# Side-chain requirements for a nanobody against an AsnC family regulator

A site that places hydrophobic side chains among acidic ones and exposed backbone poses a chemical problem: a binder must cover the nonpolar surface while compensating the polar groups for the water they lose. The target here, an AsnC family transcriptional regulator from the Terrabacteria group, presents such a site to a nanobody. Every structure and binding outcome below is a computed prediction, and none is measured.

Target sequence: MITAFVLIRARGDRIAALGEAIAELPQVAEVYSVTGPFDLVALLRLQDLEELDDAVTQGILALEGVERTETLLAFRAYPKKLLDQGFALGGE

Starting nanobody: QLQLVESGGGLVQAGGSLRLSCTASGSTSVQGWFRQGPGKEREFVAYIKVSNGKTYYADSVKGRFTISRDNAKNTLYLQMNSLKSEDTAVYYCAAFTEGPIQERVWGKGTRVTVSS

The predicted pose of the binder on its target:
Amino acid sequence: MITAFVLIRARGDRIAALGEAIAELPQVAEVYSVTGPFDLVALLRLQDLEELDDAVTQGILALEGVERTETLLAFRAYPKKLLDQGFALGGE
Amino acid sequence: QLQLVESGGGLVQAGGSLRLSCTASGSTSVQGWFRQGPGKEREFVAYIKVSNGKTYYADSVKGRFTISRDNAKNTLYLQMNSLKSEDTAVYYCAAFTEGPIQERVWGKGTRVTVSS
């Protein structure tokens, strides 16, 4: 399982429509409107890097109003520890 | 600055063929075509990924249109066969720049008119 974040700058009148369209792509888990130099951030869950390439090129770059993208591959996650649960399973 | 110059548009009868060309002045990561028909929003037609040659098509043109690229000439082609009146549009060459940030660049467009 590969996680990627696609940062998207979009034409302003397209931001909401793009957010909805990108959220429907099968590789996309979540899409957020954000502050800063980008308009949308898409969280992708992928089986391999070929799937990332297809999702970005066919799924995102083909949409009208997408003007700039930057893709960040995640290579390590830092999940929150559940140390205060009353019945912790196996001492995670 | 990346520039895209299209050519090859014109008038053609339904069922006919045309080939569009687009020459890029620099490196691209993805290069392709969009089109805008009368009273319609601009829509995707086809892309080619420059690094590996993989192609992507809108469903409305699959089997009729073929995208290809001459790397030595930095030129993209769109072969359009079995043209229909609904293919009438201004066809825009589009590309994304190469690198860690991909920025879209547009050509000025070439008109294709399909008479029925």

Numbering is sequential along each chain and follows no antibody scheme. Each step mutates the template, the best design so far.

## The helical face and the neighbouring strand

The first step is K49Y/Q102K. Binder K49 forms a salt bridge with target D53, while Q102 hydrogen-bonds to target T69, partly backbone to backbone. Carrying both mutations, the binder is predicted to bind far worse than the template. It adopts no reliable pose, and although the lost salt bridge is a plausible cause, neither mutation is isolated.

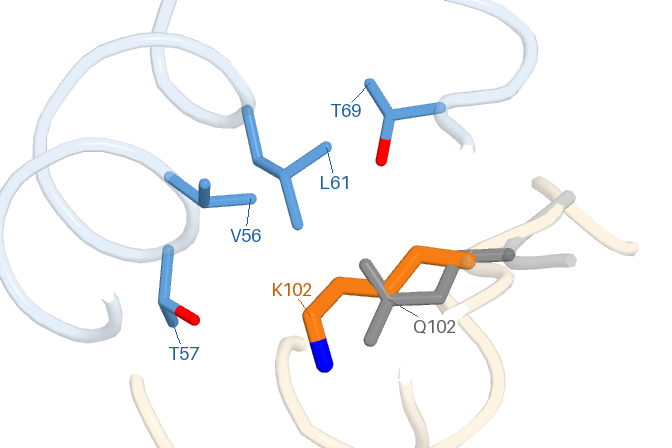
Q102K near target V56, T57, L61 and T69, with the old side chain gray, the new one orange and the target blue. The close-ups each come from a single predicted structure, whose polar contacts are dashed; the text goes by what most predictions agree on, which may be fewer bonds.

In V30L/Y47F/I101T, the outgoing valine touches target T57, the tyrosine covers L61 and A62 and hydrogen-bonds to the L61 backbone, and the isoleucine meets R68 and E70. In silico, the combination should raise affinity, and it becomes the template. Binder L30 and F47 now both reach T57 and L61, T101 retains R68, and K49 gains a hydrogen bond to T57. Fuller hydrophobic coverage may outweigh the losses, which include the salt bridge from binder E103 to target R68.

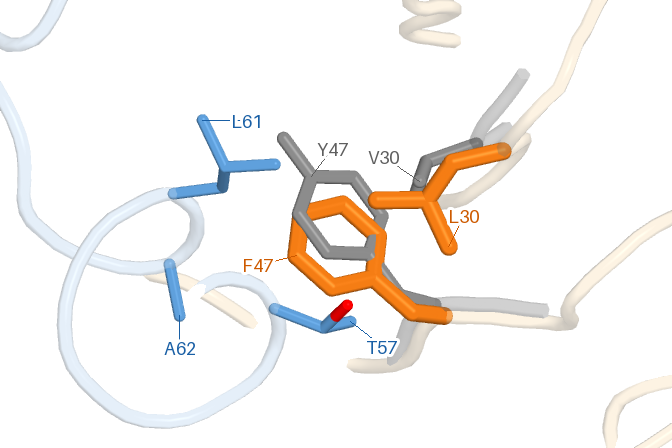
Y47F and V30L beside target T57, L61 and A62.

F96Y adds a hydroxyl to a ring resting on target L61. It is likely a setback. The tyrosine keeps that contact and hydrogen-bonds to the L61 backbone, but the bond may not repay the cost of desolvating the hydroxyl.

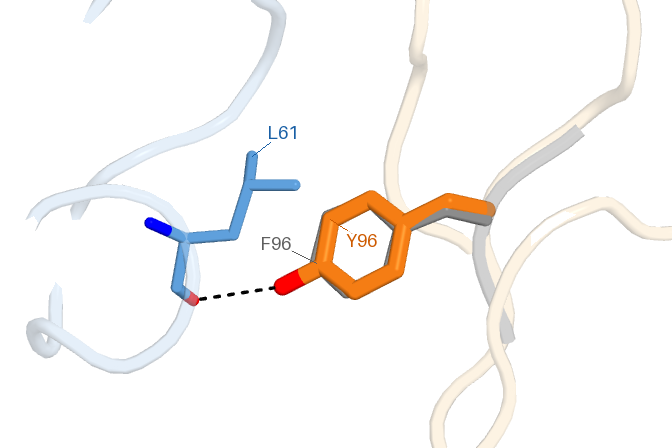
F96Y beside target L61.

F47Y/E103A alters the ring over target T57, L61 and A62 and a glutamate that only grazes R9, E67 and R68. With this pair, the binder is expected to bind far worse than the template. No dependable complex emerges, so the restored hydroxyl and the deleted charge both remain suspects.

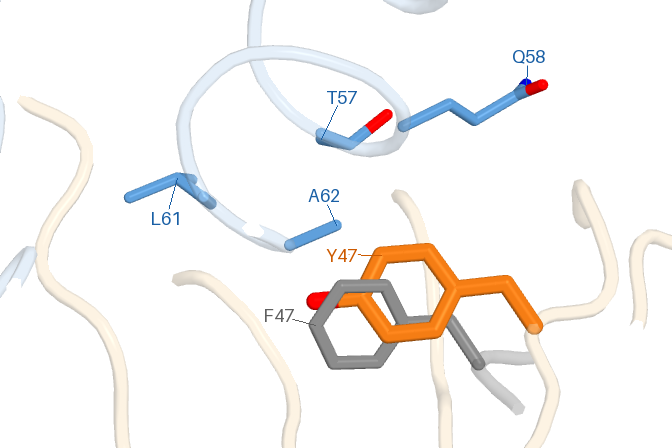
F47Y with target T57, Q58, L61 and A62.

L30V/F96H/Q102L changes the leucine on target T57 and L61, the phenylalanine on L61 and the glutamine paired with the T69 backbone. By computation, it should lower affinity sharply. The binder finds no settled position, perhaps because it offers L61 less nonpolar surface.

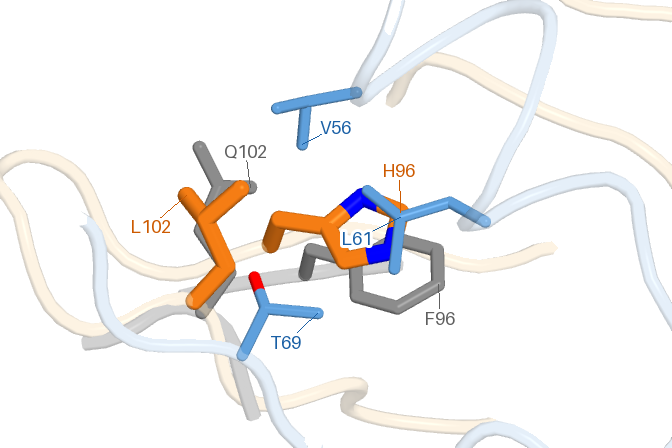
Q102L and F96H near target V56, L61 and T69.

F96H alone exchanges the phenyl ring against target L61 for an imidazole. It is likely a major setback. The pose is again uncertain, so histidine by itself could account for the previous result, possibly because its rigid, polar ring finds no suitable partners.

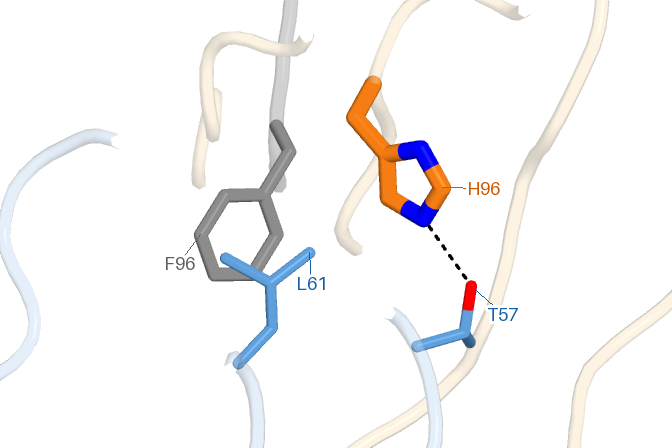
F96H near target T57 and L61.

## The strand and its approaching loop

R104W replaces an arginine that hydrogen-bonds to the backbone of target L61 and V66 and pairs its own backbone with E67. Carrying tryptophan, the binder is predicted to bind far worse. No pose is well defined, and an indole probably cannot reproduce the spread of hydrogen-bond donors on a guanidinium group.

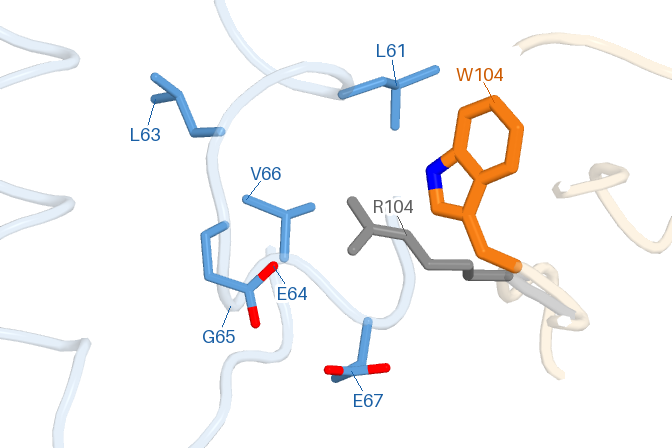
R104W, laid onto the template's pose, with target L61 and L63 to E67.

T101Q lengthens a side chain lying against target R68. In silico, it should lower affinity. Glutamine keeps the contact and adds a hydrogen bond to R68, so the contacts do not explain the decline.

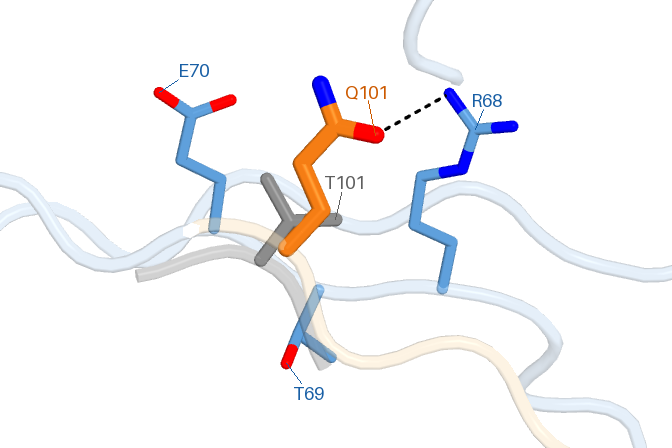
T101Q beside target R68, T69 and E70.

T28V/P100R changes a threonine with no lasting target contact and a proline that skims target T69, E70 and T71. The pair is likely an improvement and is carried forward. V28 also lacks a stable contact, while R100 lies against target E70. Charge complementarity may help, although the credit cannot be divided between the mutations.

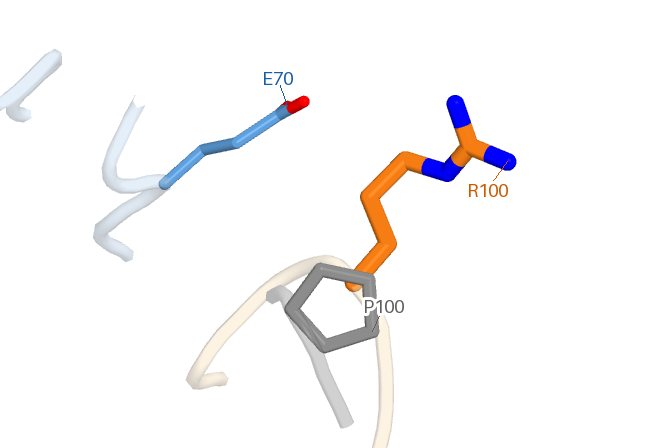
P100R beside target E70.

## The patch around target L61

L30F/F47R/R100G replaces the leucine on target T57 and L61, the phenylalanine on L61 and A62, and the arginine on E70. So mutated, the binder is expected to bind far worse than the template. It cannot be placed with confidence. Crowding, a charge on the hydrophobic patch and a more flexible loop could each contribute.

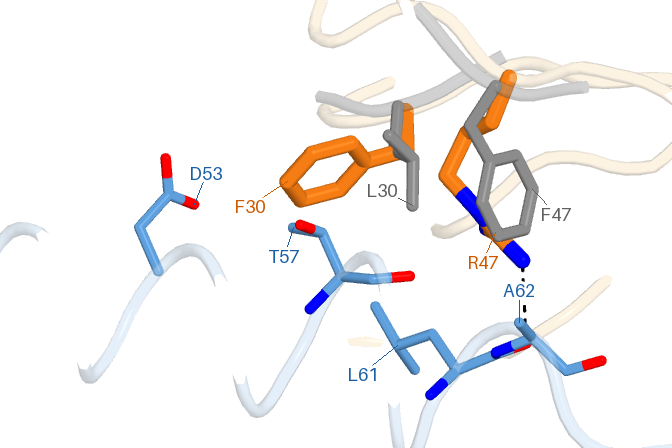
F47R and L30F near target D53, T57, L61 and A62.

F96N puts a small amide in place of the ring touching target L61. By computation, it should raise affinity, and it joins the template. N96 scarcely reaches L61, and binder R104 loses its hydrogen bond to target V66, leaving the gain unexplained by contacts. Since tyrosine and histidine also fare worse than asparagine, the position may accommodate a small side chain more easily than a ring.

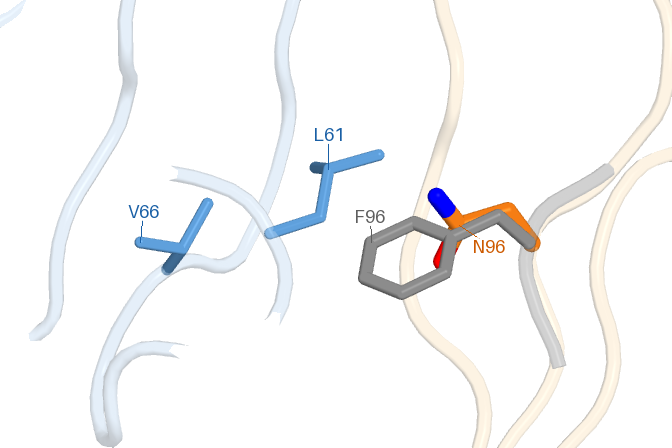
F96N with target L61 and V66.

## The acidic stretch of the helix

In K49Y/N52H/R104K, the outgoing lysine bonds to target D53 and T57, the asparagine brushes D53, and the arginine engages the backbone of L61 and E67. The combination is likely a major setback. No reliable pose remains, plausibly because polar interactions are disturbed at both helix and strand.

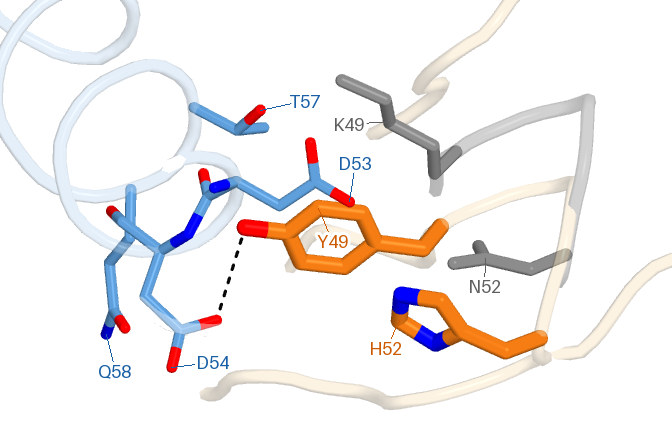
K49Y and N52H near target D53, D54, T57 and Q58.

L30K/N52D introduces charges at the leucine covering target T57 and L61 and at the asparagine near D53. Carrying them, the binder is predicted to bind far worse. Its placement is unresolved. Lysine may be costly to bury, and aspartate may be repelled by D53.

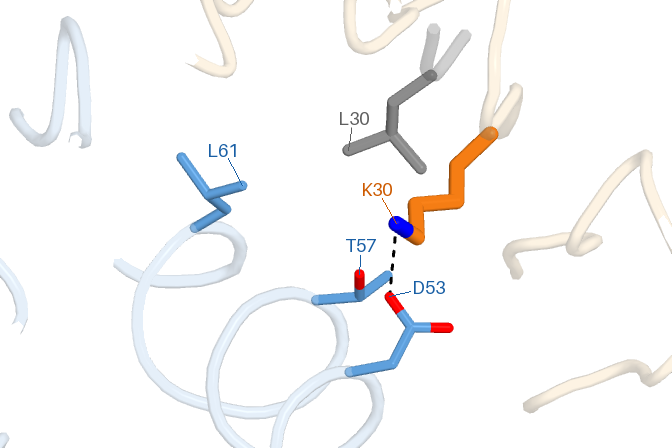
L30K near target D53, T57 and L61.

K49N shortens and neutralizes the lysine that forms a salt bridge with target D53 and a hydrogen bond with T57. In silico, it should lower affinity greatly. This mutation alone leaves no dependable complex, suggesting that the acidic helix calls for lysine's charge, its reach or both.

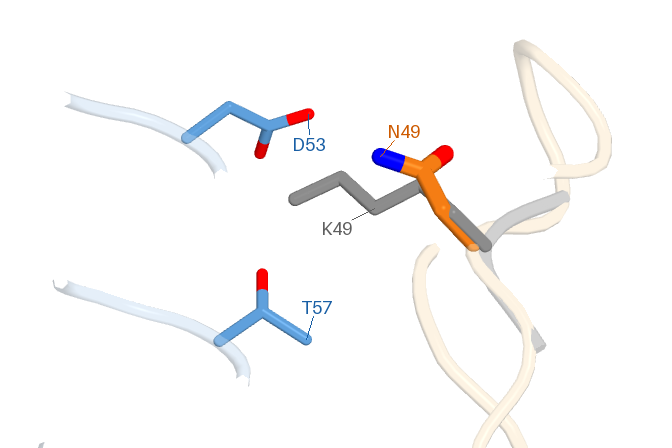
K49N, laid onto the template's pose, with target D53 and T57.

## The span from helix to strand

F47L/R100K/R104Y changes the ring over target T57, L61 and A62, an arginine now only loosely near T69 and E70, and the arginine bonded to L61 and E67. It is likely a severe setback. The binding mode becomes indeterminate, consistent with a need for R104, though the other mutations may share responsibility.

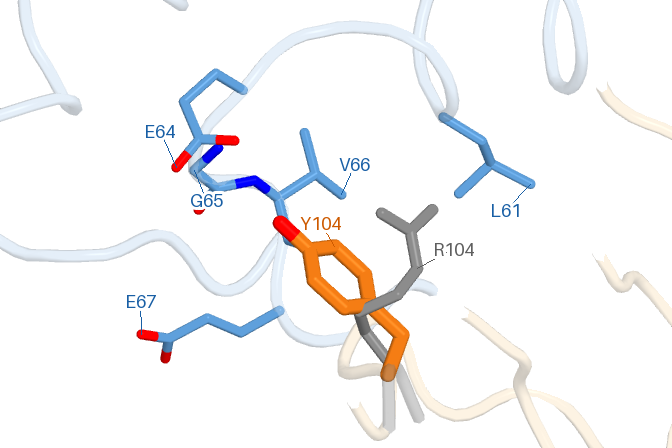
R104Y, laid onto the template's pose, with target L61 and E64 to E67.

N96M/R104N replaces the asparagine at the fringe of target L61 along with the arginine spanning L61 and E67. With these mutations, the binder is expected to bind far worse. No convincing pose forms. N104 is probably too short to reach the L61 backbone, and methionine cannot be judged separately.

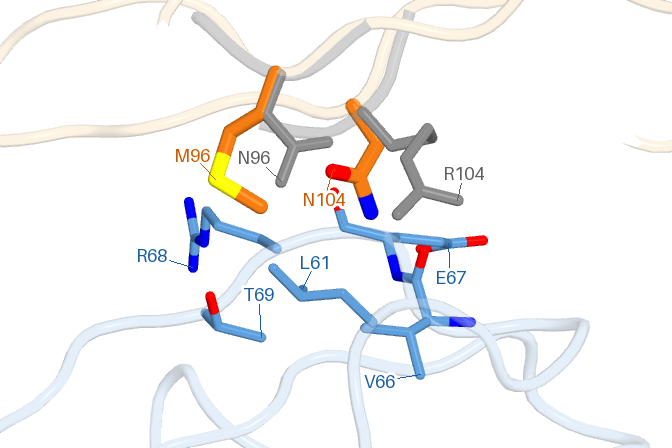
R104N and N96M, laid onto the template's pose, with target L61 and V66 to T69.

R104L makes the same partner of target L61 and E67 purely aliphatic. By computation, it should lower affinity steeply, and the pose is undefined. Leucine could in principle preserve the backbone pairing, which points to the arginine side chain as the important feature.

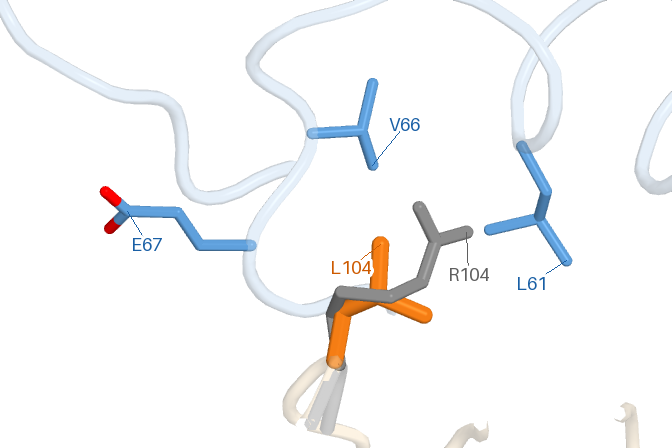
R104L, laid onto the template's pose, with target L61, V66 and E67.

L30I/K49H alters the leucine against target T57 and L61 and the lysine bonded to D53 and T57. It is likely a large setback. I30 touches T57 but loses L61, while H49 meets D53 with a hydrogen bond in place of the salt bridge. Reduced coverage and reduced charge may both matter.

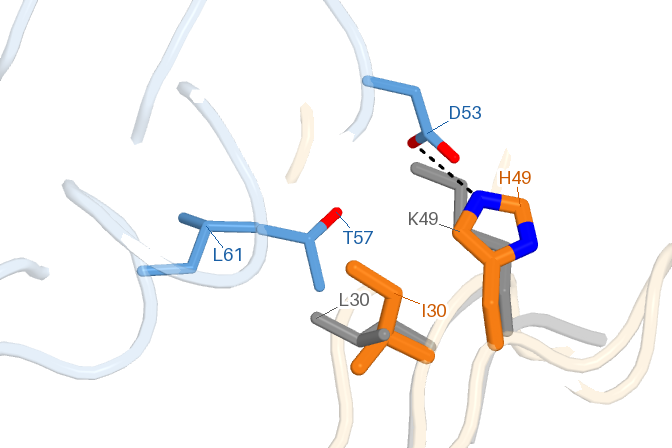
K49H and L30I beside target D53, T57 and L61.

## The interface as a whole

The best design carries T28V/V30L/Y47F/F96N/P100R/I101T. Its interface is modelled with confidence, and it is predicted to bind far better than the starting nanobody.

Final sequence: QLQLVESGGGLVQAGGSLRLSCTASGSVSLQGWFRQGPGKEREFVAFIKVSNGKTYYADSVKGRFTISRDNAKNTLYLQMNSLKSEDTAVYYCAANTEGRTQERVWGKGTRVTVSS

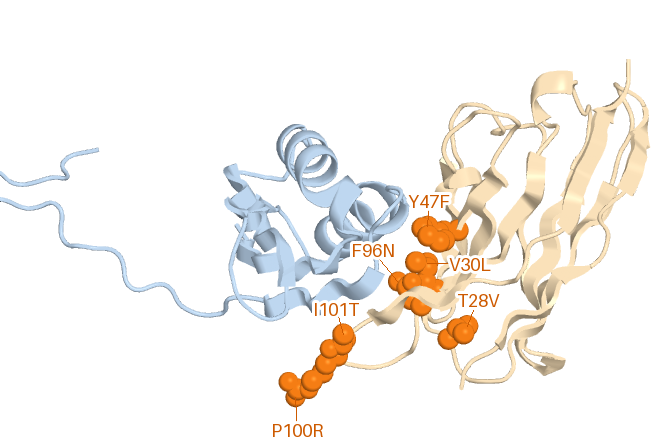
The final complex, with the target pale blue, the binder pale orange and side chains that differ from the start as orange spheres.

The predictions favor a hydrophobic centre flanked by long, basic side chains. Binder L30 and F47 cover target T57, L61 and A62, although neither is varied alone. The firmest evidence supports lysine at 49, facing target D53, and arginine at 104, bonded to the target backbone. Position 96 does best with a small amide. Along the strand, binder Q102 pairs with the backbone of target T69, threonine is preferred to glutamine at 101, and arginine is compatible with position 100.

Untested contacts complete the interface: binder F34 and F44 on target A62, R42 on E64, K54 on E50 and D54, and Y56 on D54, T57 and Q58. The predictions argue against replacing K49 or R104, placing polar rings at 96 and, more tentatively, charging 30 or 47. They also caution against valuing a hydrogen bond for its own sake, since tyrosine at 96 and glutamine at 101 each add one yet lower the predicted affinity.